Client: A strand of the target carries an arginine that reaches toward the binder, and it is the most distinctive residue of the site. The target is a DUF669 domain-containing protein from Pleomorphomonas, and the binder is a 73-residue minibinder.
Target sequence: MARPDRSPPADMPPGLLPKGDYQAEVVESAVVPTAAGGDEMLKLIFEVTAGAFRRRRVVERLNIVNANAIAQRIAQERLGRLCAAAGLAGIADSRELHGIAVTIRVDIRPGSGDYGDQTVIKDYRPPAARPLPPPRQAAGRRPWDP
Starting binder sequence: RRRYFERLSPEEFREMRREMRELARRYLGVSAREFTRYFNEFFAEIRRRDYDGDYDEMVYAFLQFVERELRAQ

Folding the sequences together gives this model.
Amino acid sequence: MARPDRSPPADMPPGLLPKGDYQAEVVESAVVPTAAGGDEMLKLIFEVTAGAFRRRRVVERLNIVNANAIAQRIAQERLGRLCAAAGLAGIADSRELHGIAVTIRVDIRPGSGDYGDQTVIKDYRPPAARPLPPPRQAAGRRPWDP
Amino acid sequence: RRRYFERLSPEEFREMRREMRELARRYLGVSAREFTRYFNEFFAEIRRRDYDGDYDEMVYAFLQFVERELRAQ
């Protein structure tokens, strides 16, 4: 039987992100209570900033306060890795993460029953360097090009 | 009525097992050999009981089970 507090995620992004690494930024965040009193979840919405999947969104949920101590420890470590990827020693407010480029490594977790497949974030890394144009084109500009 | 873990495809189940193994190694120091024993014991226990949880709840319940077993030694 399903738990009474299970419901479909209402804020799930419509598209999936194929397995891989993506440049992304946190664009929204909130600390939300879980249905069981006392637990709290940090919800982060990432938006992909470059490449074919630009503007796709991925939700991360971190159990920052949780009665299961192992779940809480894992969430705190993942938050630490996100902060390190963003060049921060830590945060006091989740809004400190907003707009800072990071690389997210994602995979797809197969869905079951009432939920479809989900994009999940597996790791955080610093942002990739921006590609440069090939150098041999620099001198041969067209007359109308500034 | 089938429980969440009974509805997983083979691919979903393998991914959950892989995640359980990695987390048990990283956070509890459990070797691959020990993992197999704890995994089999955990699933034997939840099949016997009327437990049902989603993917994340199952992973965290497994880790809690292993931690409890380690303390009992």
What meets that arginine, and what surrounds it?

Consultant: It is the target's Arg109. Binder Asp56 forms a salt bridge with it, and binder Tyr55 packs against it. Nearby, binder Glu15 pairs with target Lys122, while binder Tyr4 and Glu12 rest on target Ser112 and Pro110. On the target's helix, binder Leu23, Tyr27, Leu28, Tyr60, Leu63 and Glu67 cover a patch around Ile70, Ala71 and Ile74. All of this, including every effect on binding discussed below, comes from a structure prediction model and not from a laboratory test.

Client: Take R26K first. What does Arg26 do?

Consultant: On the binder's first helix, Arg26 forms a salt bridge with target Glu77 and sits near the like-charged target Arg81. The change is predicted to be tolerated, with affinity about level, so the parent sequence stays as it is. Lys26 keeps the salt bridge, probably because it keeps the positive charge.

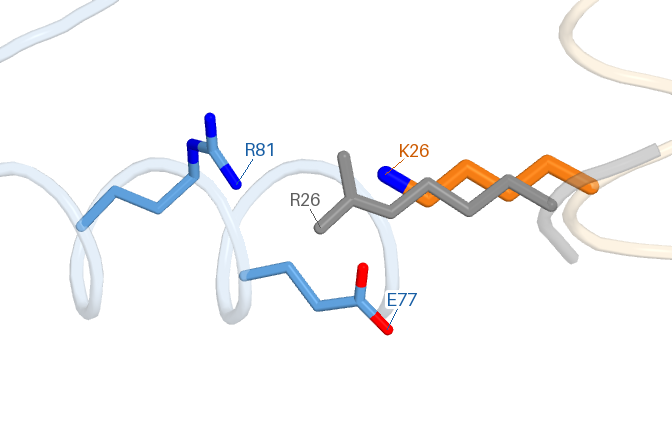
Close-up of R26K beside target Glu77 and Arg81, with the old side chain in gray, the new one in orange and the target's residues in blue. Here and below, any dashes link polar atoms that lie close in one sampled model; some don't hold up in repeat predictions, and the text doesn't count them.

Client: The next trial combines Y4F, Y27N, V30A and R47M. What is being replaced?

Consultant: Tyr4 packs on target Ser112. Tyr27 packs on target Arg73, Ile74 and Glu77, hydrogen-bonds to Glu77, and bonds to Arg73 through its backbone. Val30 and Arg47 have no steady contact. The combination is expected to be a much weaker binder and is dropped. The model finds no dependable docked arrangement, so there are no new contacts to read. Asparagine's lack of an aromatic ring at 27 may contribute, but the trial cannot separate the four changes.

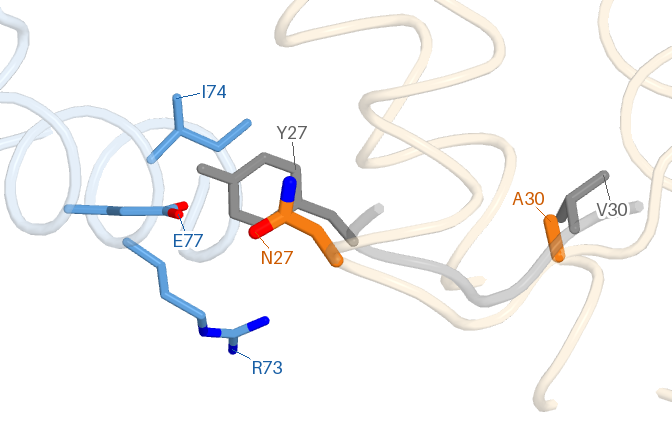
Close-up of Y27N and V30A near target Arg73, Ile74 and Glu77.

Client: And R7E, E15S, R26A and Y55L together?

Consultant: Arg7 lies near target Arg6, a like charge. Glu15 pairs with target Lys122 but also sits near the like-charged Asp107. Arg26 pairs with target Glu77, and Tyr55 packs on target Arg109. This set is predicted to be highly damaging, and the parent sequence stands. Again no trustworthy placement emerges. Losing the charges at 15 and 26 is one plausible cause among several.

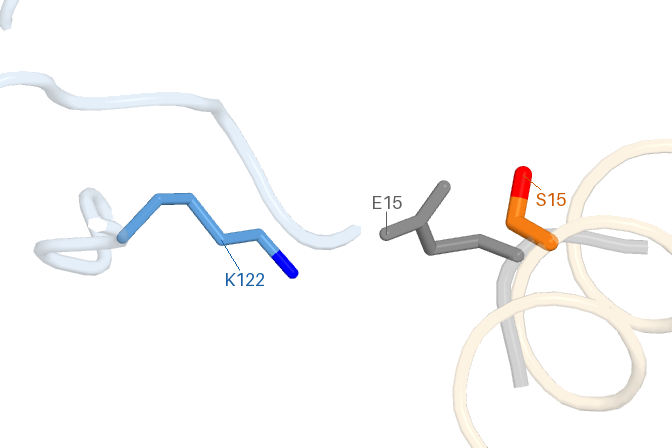
Close-up of E15S near target Lys122, with the variant laid onto the earlier design's pose.

Client: What about D56L with Q64K?

Consultant: Asp56 holds the salt bridge to target Arg109, and Gln64 packs on target Asn68. The pair ranks far lower and is not kept. Its docking cannot be predicted reliably. Leucine has no charge to offer Arg109, which may matter, though Q64K could share the blame.

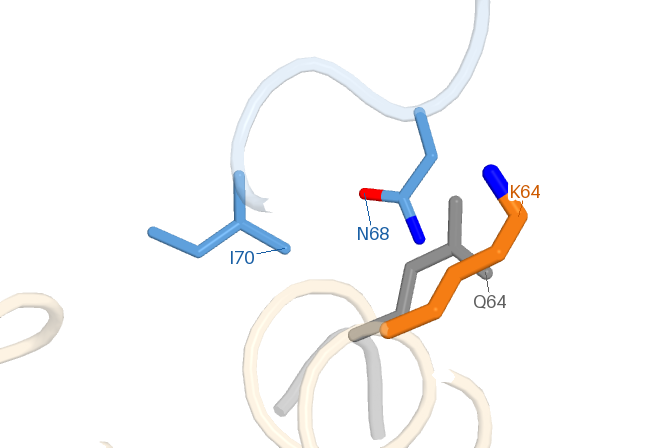
Close-up of Q64K near target Asn68 and Ile70.

Client: Now R7M, E12K, E15K and L23I.

Consultant: Arg7 is the residue near target Arg6, Glu12 packs on target Pro110, Glu15 pairs with target Lys122, and Leu23 packs on target Ile74. Together the changes are expected to reduce affinity sharply, so none carries forward. The model offers no firm pose. Lysine at 15 would set a positive charge against Lys122, a likely handicap, but not one this trial isolates.

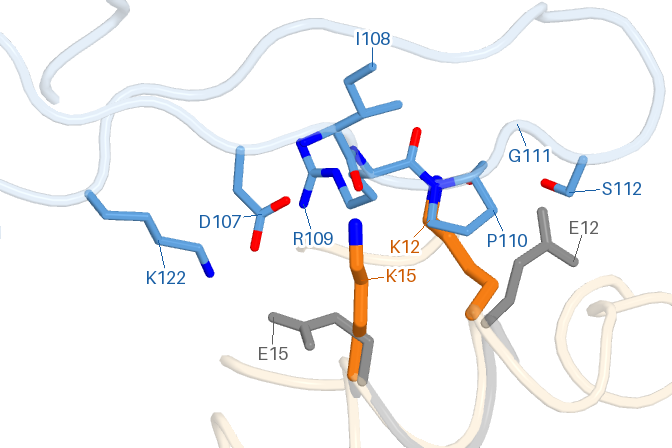
Close-up of E12K and E15K near target Asp107, Ile108, Arg109, Pro110, Gly111, Ser112 and Lys122, with the variant laid onto the earlier design's pose.

Client: And L23I alone?

Consultant: The old residue is the same Leu23, on the first helix against target Ile74. The prediction is a large loss, and leucine stays. The complex no longer docks with any certainty. Both side chains are greasy and equal in size, differing only in branching, so shape may matter here; the contacts themselves do not explain the drop.

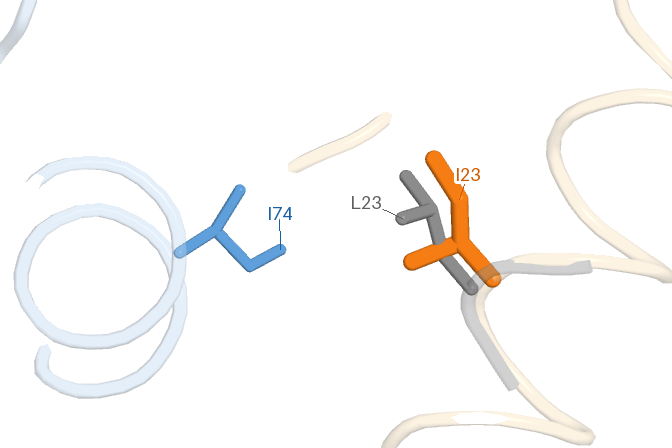
Close-up of L23I near target Ile74.

Client: The same position appears in L23V with Y55F. How does that pair do?

Consultant: Leu23 covers target Ile74, and Tyr55 packs on target Arg109. The pair is expected to be a weaker binder, and the parent sequence is unchanged. No clear pose is available for comparison. Valine is smaller than leucine and phenylalanine lacks tyrosine's hydroxyl; either could count.

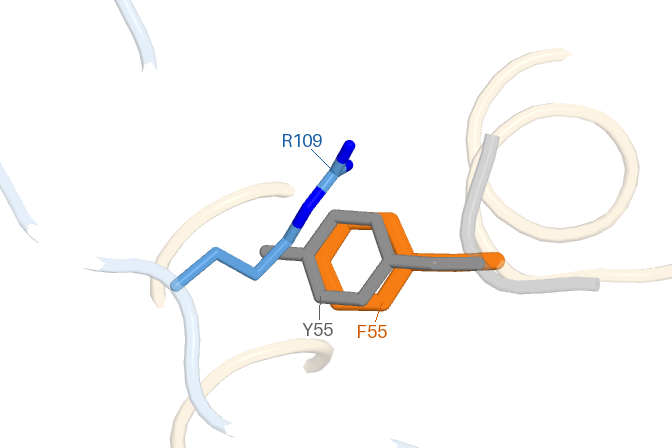
Close-up of Y55F near target Arg109.

Client: Next, Y4A, D52E, D54L and L63I.

Consultant: Tyr4 packs on target Ser112, Asp52 and Asp54 only graze target Arg6, and Leu63 packs on target Ile70. The set is predicted to be severely damaging and is set aside. The modelled binder finds no settled position. Alanine removes the whole ring at 4, a possible reason, but the four effects remain tangled.

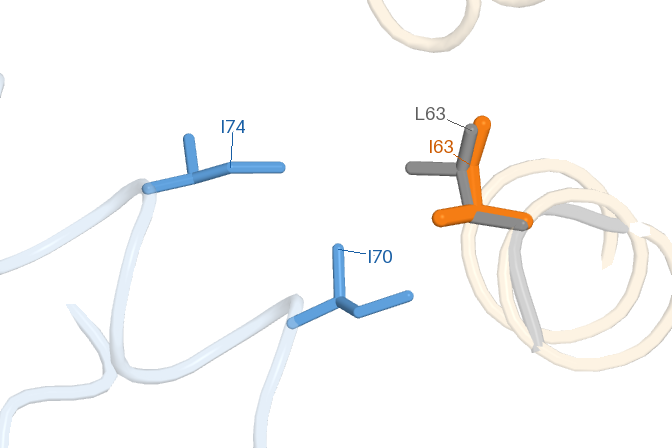
Close-up of L63I near target Ile70 and Ile74, with the variant laid onto the earlier design's pose.

Client: And R7N, E15N, L23E and E57D?

Consultant: Arg7 is near target Arg6, Glu15 pairs with target Lys122, Leu23 packs on target Ile74, and Glu57 has no steady contact. This combination ranks lower, and the parent sequence remains. Its pose is too uncertain to interpret. Glutamate at 23 would put a charge against greasy Ile74, a probable mismatch, though not a proven culprit.

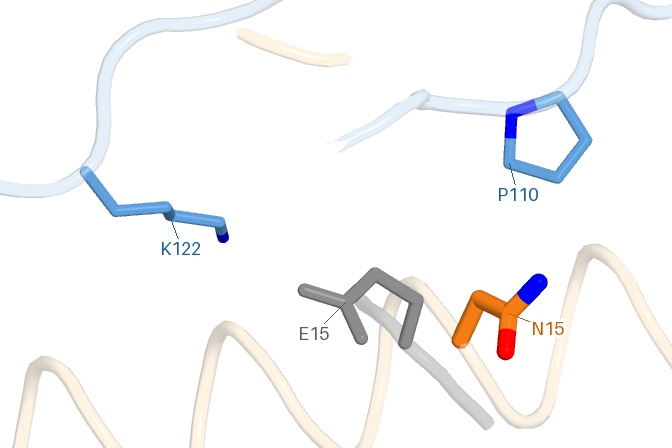
Close-up of E15N near target Pro110 and Lys122.

Client: L8M is a single change in the binder's opening loop. What does Leu8 touch?

Consultant: It only grazes target Ser112. The change is expected to enhance affinity greatly, and M8 joins the parent sequence. Met8 still only grazes Ser112, while binder Arg18 now sits near the like-charged target Lys122, which is no obvious benefit. The contacts do not explain the size of the gain.

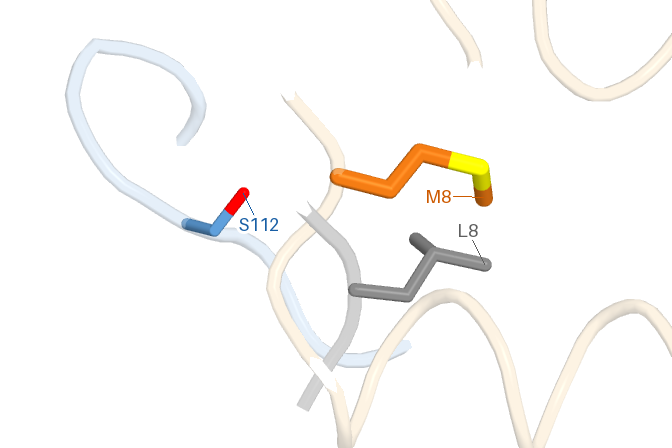
Close-up of L8M near target Ser112.

Client: On that new parent, R7Q comes with Y60D. What is at stake?

Consultant: Arg7 now grazes target Ser112. Tyr60 packs on target Ala71 and Ile74, and its backbone hydrogen-bonds to target Asn68. The pair is a predicted loss and is not adopted. Gln7 grazes Ser112 and Gly113. Asp60 keeps the backbone bond and Ala71 but loses Ile74, and binder Tyr27 loses its packing on target Arg73. A small, charged residue probably covers Ile74 poorly, though R7Q is not ruled out as a factor.

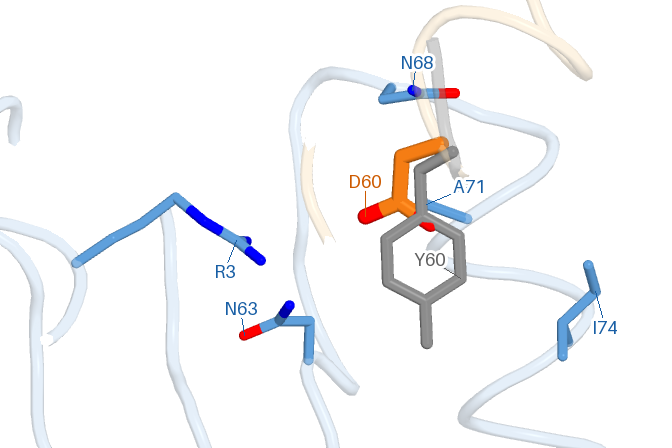
Close-up of Y60D near target Arg3, Asn63, Asn68, Ala71 and Ile74.

Client: Then Y4V with Y55D?

Consultant: In this parent, Tyr4 packs on target Arg3 and Tyr115, and Tyr55 on target Arg109. The double change is expected to make a far weaker binder, so both tyrosines stay. Neither new residue makes a steady contact. Aspartate's charge could in principle suit Arg109, but losing two aromatic rings likely costs more.

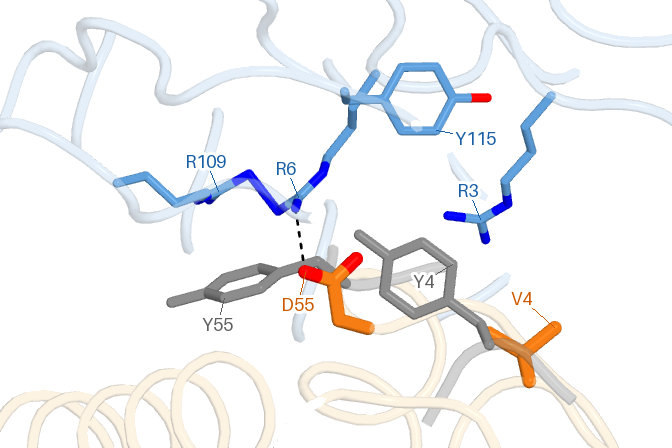
Close-up of Y55D and Y4V near target Arg3, Arg6, Arg109 and Tyr115.

Client: What does D54K do by itself?

Consultant: Asp54, in a loop, packs on target Arg3. Reversing its charge is predicted to be neutral, and the parent sequence keeps aspartate. Lys54 leaves Arg3 and just brushes target Tyr115. Repulsion between two positive charges would fit that shift.

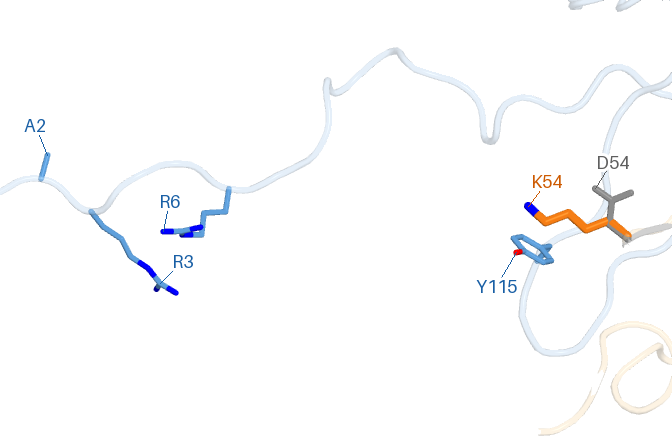
Close-up of D54K near target Ala2, Arg3, Arg6 and Tyr115.

Client: And R7A, E12A, Y27N and L63F?

Consultant: Arg7 grazes target Ser112, Glu12 packs on target Pro110, and Leu63 on target Ile70. Tyr27 packs on target Arg73, Ile74 and Glu77, with a hydrogen bond to Glu77 and a backbone bond to Arg73. The prediction is a heavy loss, and nothing is kept. No believable pose survives. Asparagine at 27 again gives up an aromatic ring, which may weigh most, but that is a guess.

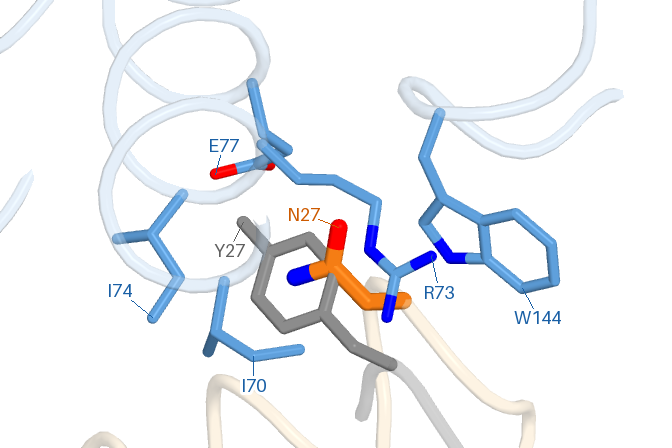
Close-up of Y27N near target Ile70, Arg73, Ile74, Glu77 and Trp144.

Client: D54K returns alongside E12G, T36D and E57N. What do the old residues do?

Consultant: Glu12 packs on target Pro110 and Asp54 on target Arg3, while Thr36 and Glu57 have no steady contact. The set is predicted to be advantageous, and all four changes enter the parent sequence. Lys54 now packs on and hydrogen-bonds to target Tyr115, and binder Tyr4 packs on target Ser112. Gly12 merely grazes Pro110; Asp36 and Asn57 still have no steady contact. The new polar bond at 54 may help, but D54K alone was neutral, so the gain belongs to the group.

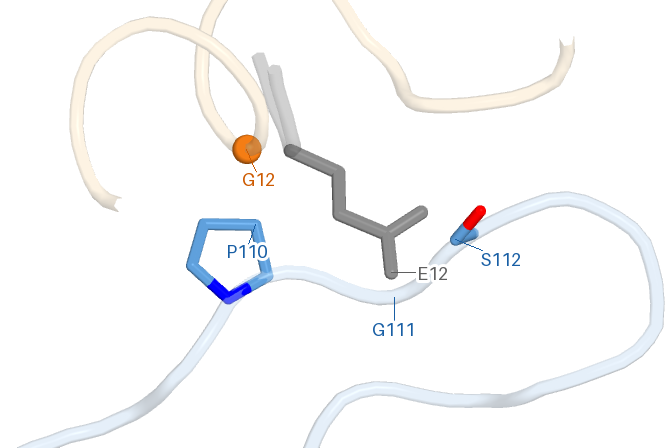
Close-up of E12G near target Pro110, Gly111 and Ser112.

Client: R7Q also returns, now with Y55W. How does that pair fare?

Consultant: Arg7 shares a backbone-to-backbone hydrogen bond with target Gly113, and Tyr55 packs on target Arg109. The pair ranks higher, and both changes are carried forward. Gln7 packs on Gly113, and Trp55 covers Pro110 as well as Arg109. Tryptophan's larger aromatic surface is a reasonable explanation, although the share due to R7Q is unknown.

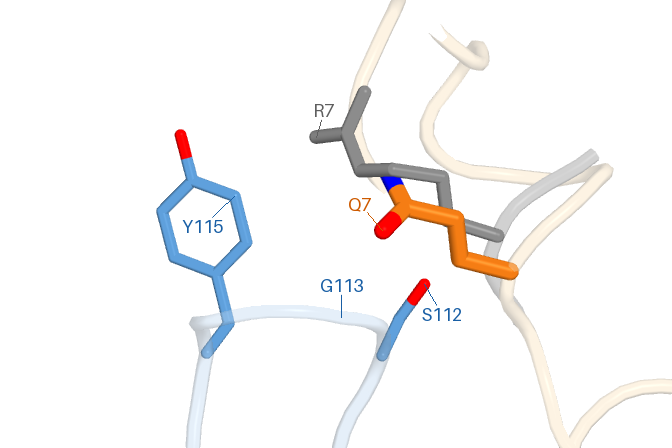
Close-up of R7Q near target Ser112, Gly113 and Tyr115.

Client: What about Y4F on this parent?

Consultant: Tyr4 packs on target Ser112 and Tyr115, and its backbone hydrogen-bonds to Ser112. Removing the hydroxyl is expected to reduce affinity, so tyrosine stays. Phe4 keeps only the Ser112 packing, and binder Leu23 loses target Ile74. Binder Glu15 gains packing on target Pro110 and Glu19 a salt bridge with target Arg109, evidently without compensating. The hydroxyl seems to help hold the loop in place, perhaps indirectly, since the lost bond was the backbone's.

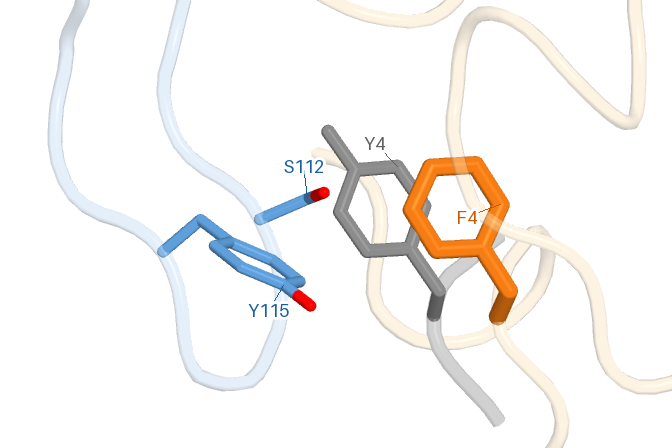
Close-up of Y4F near target Ser112 and Tyr115.

Client: And L23F with Q64V?

Consultant: Leu23 packs on target Ile74, and Gln64 on target Asn68. The pair is expected to be a weaker binder, and the parent sequence is retained. Phe23 still packs on Ile74, but Val64 only grazes Asn68 and Ile70. Binder Leu28 loses Ile70, and Tyr60 loses its backbone bond to Asn68; Glu19 gains a salt bridge with target Lys122. Valine's inability to hydrogen-bond through its side chain may suit Asn68 poorly, but L23F could also contribute.

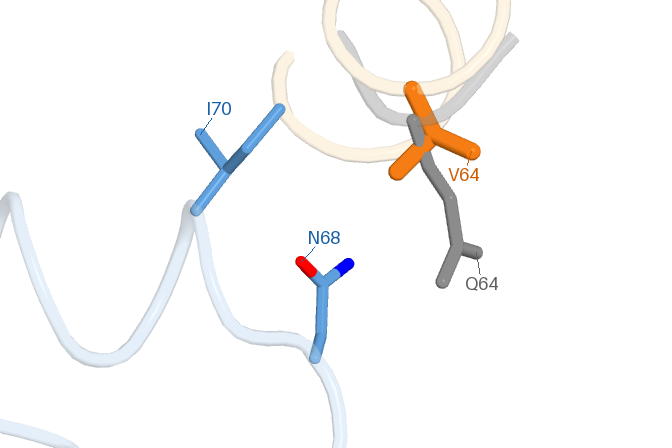
Close-up of Q64V near target Asn68 and Ile70.

Client: Which design stands as the best overall?

Consultant: The one carrying R7Q, L8M, E12G, T36D, D54K, Y55W and E57N, complete since the R7Q and Y55W trial. It is predicted to bind far more strongly than the starting design, with a confidently modelled interface.
Final binder sequence: RRRYFEQMSPEGFREMRREMRELARRYLGVSAREFDRYFNEFFAEIRRRDYDGKWDNMVYAFLQFVERELRAQ

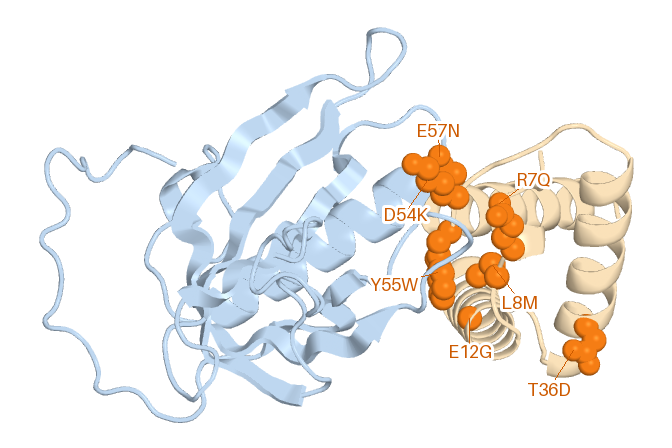
The whole final complex, with the target in pale blue, the binder in pale orange and the side chains that differ from the start as orange spheres.

Client: What, then, does this target want from a binder?

Consultant: For the helix patch at target Ile70, Ala71 and Ile74, the predictions favor greasy and aromatic side chains: Leu23, Leu28, Tyr27, Tyr60 and Leu63. Position 23 is the most exacting. Isoleucine alone brings a large predicted loss, and valine, phenylalanine and glutamate appear only in combinations that rank lower. Asparagine at 27, aspartate at 60, and isoleucine or phenylalanine at 63 also fall in losing combinations, so caution is sensible there without firm blame.

Around target Arg109, they favor a broad aromatic at 55, with tryptophan in the best design, beside an acid at 56. Leucine, phenylalanine and aspartate at 55 all sit in losing sets. Glu15 offers target Lys122 an opposite charge; serine, lysine and asparagine there appear only in losing sets, never alone. At 64, glutamine facing target Asn68 looks preferable to lysine or valine, again without isolated proof.

For the loop at target Ser112, Gly113 and Tyr115, they favor a full tyrosine at 4, since even losing its hydroxyl costs predicted affinity, and methionine at 8, for reasons the contacts leave open. Lysine at 54 can reach Tyr115 but is neutral alone. Glutamine at 7 and glycine at 12 belong to the best design, yet their separate worth is unknown. At 26, arginine and lysine look interchangeable in the starting design. The main things to avoid are swapping Leu23, trimming Tyr4, and stripping away the aromatic and charged partners of Arg109.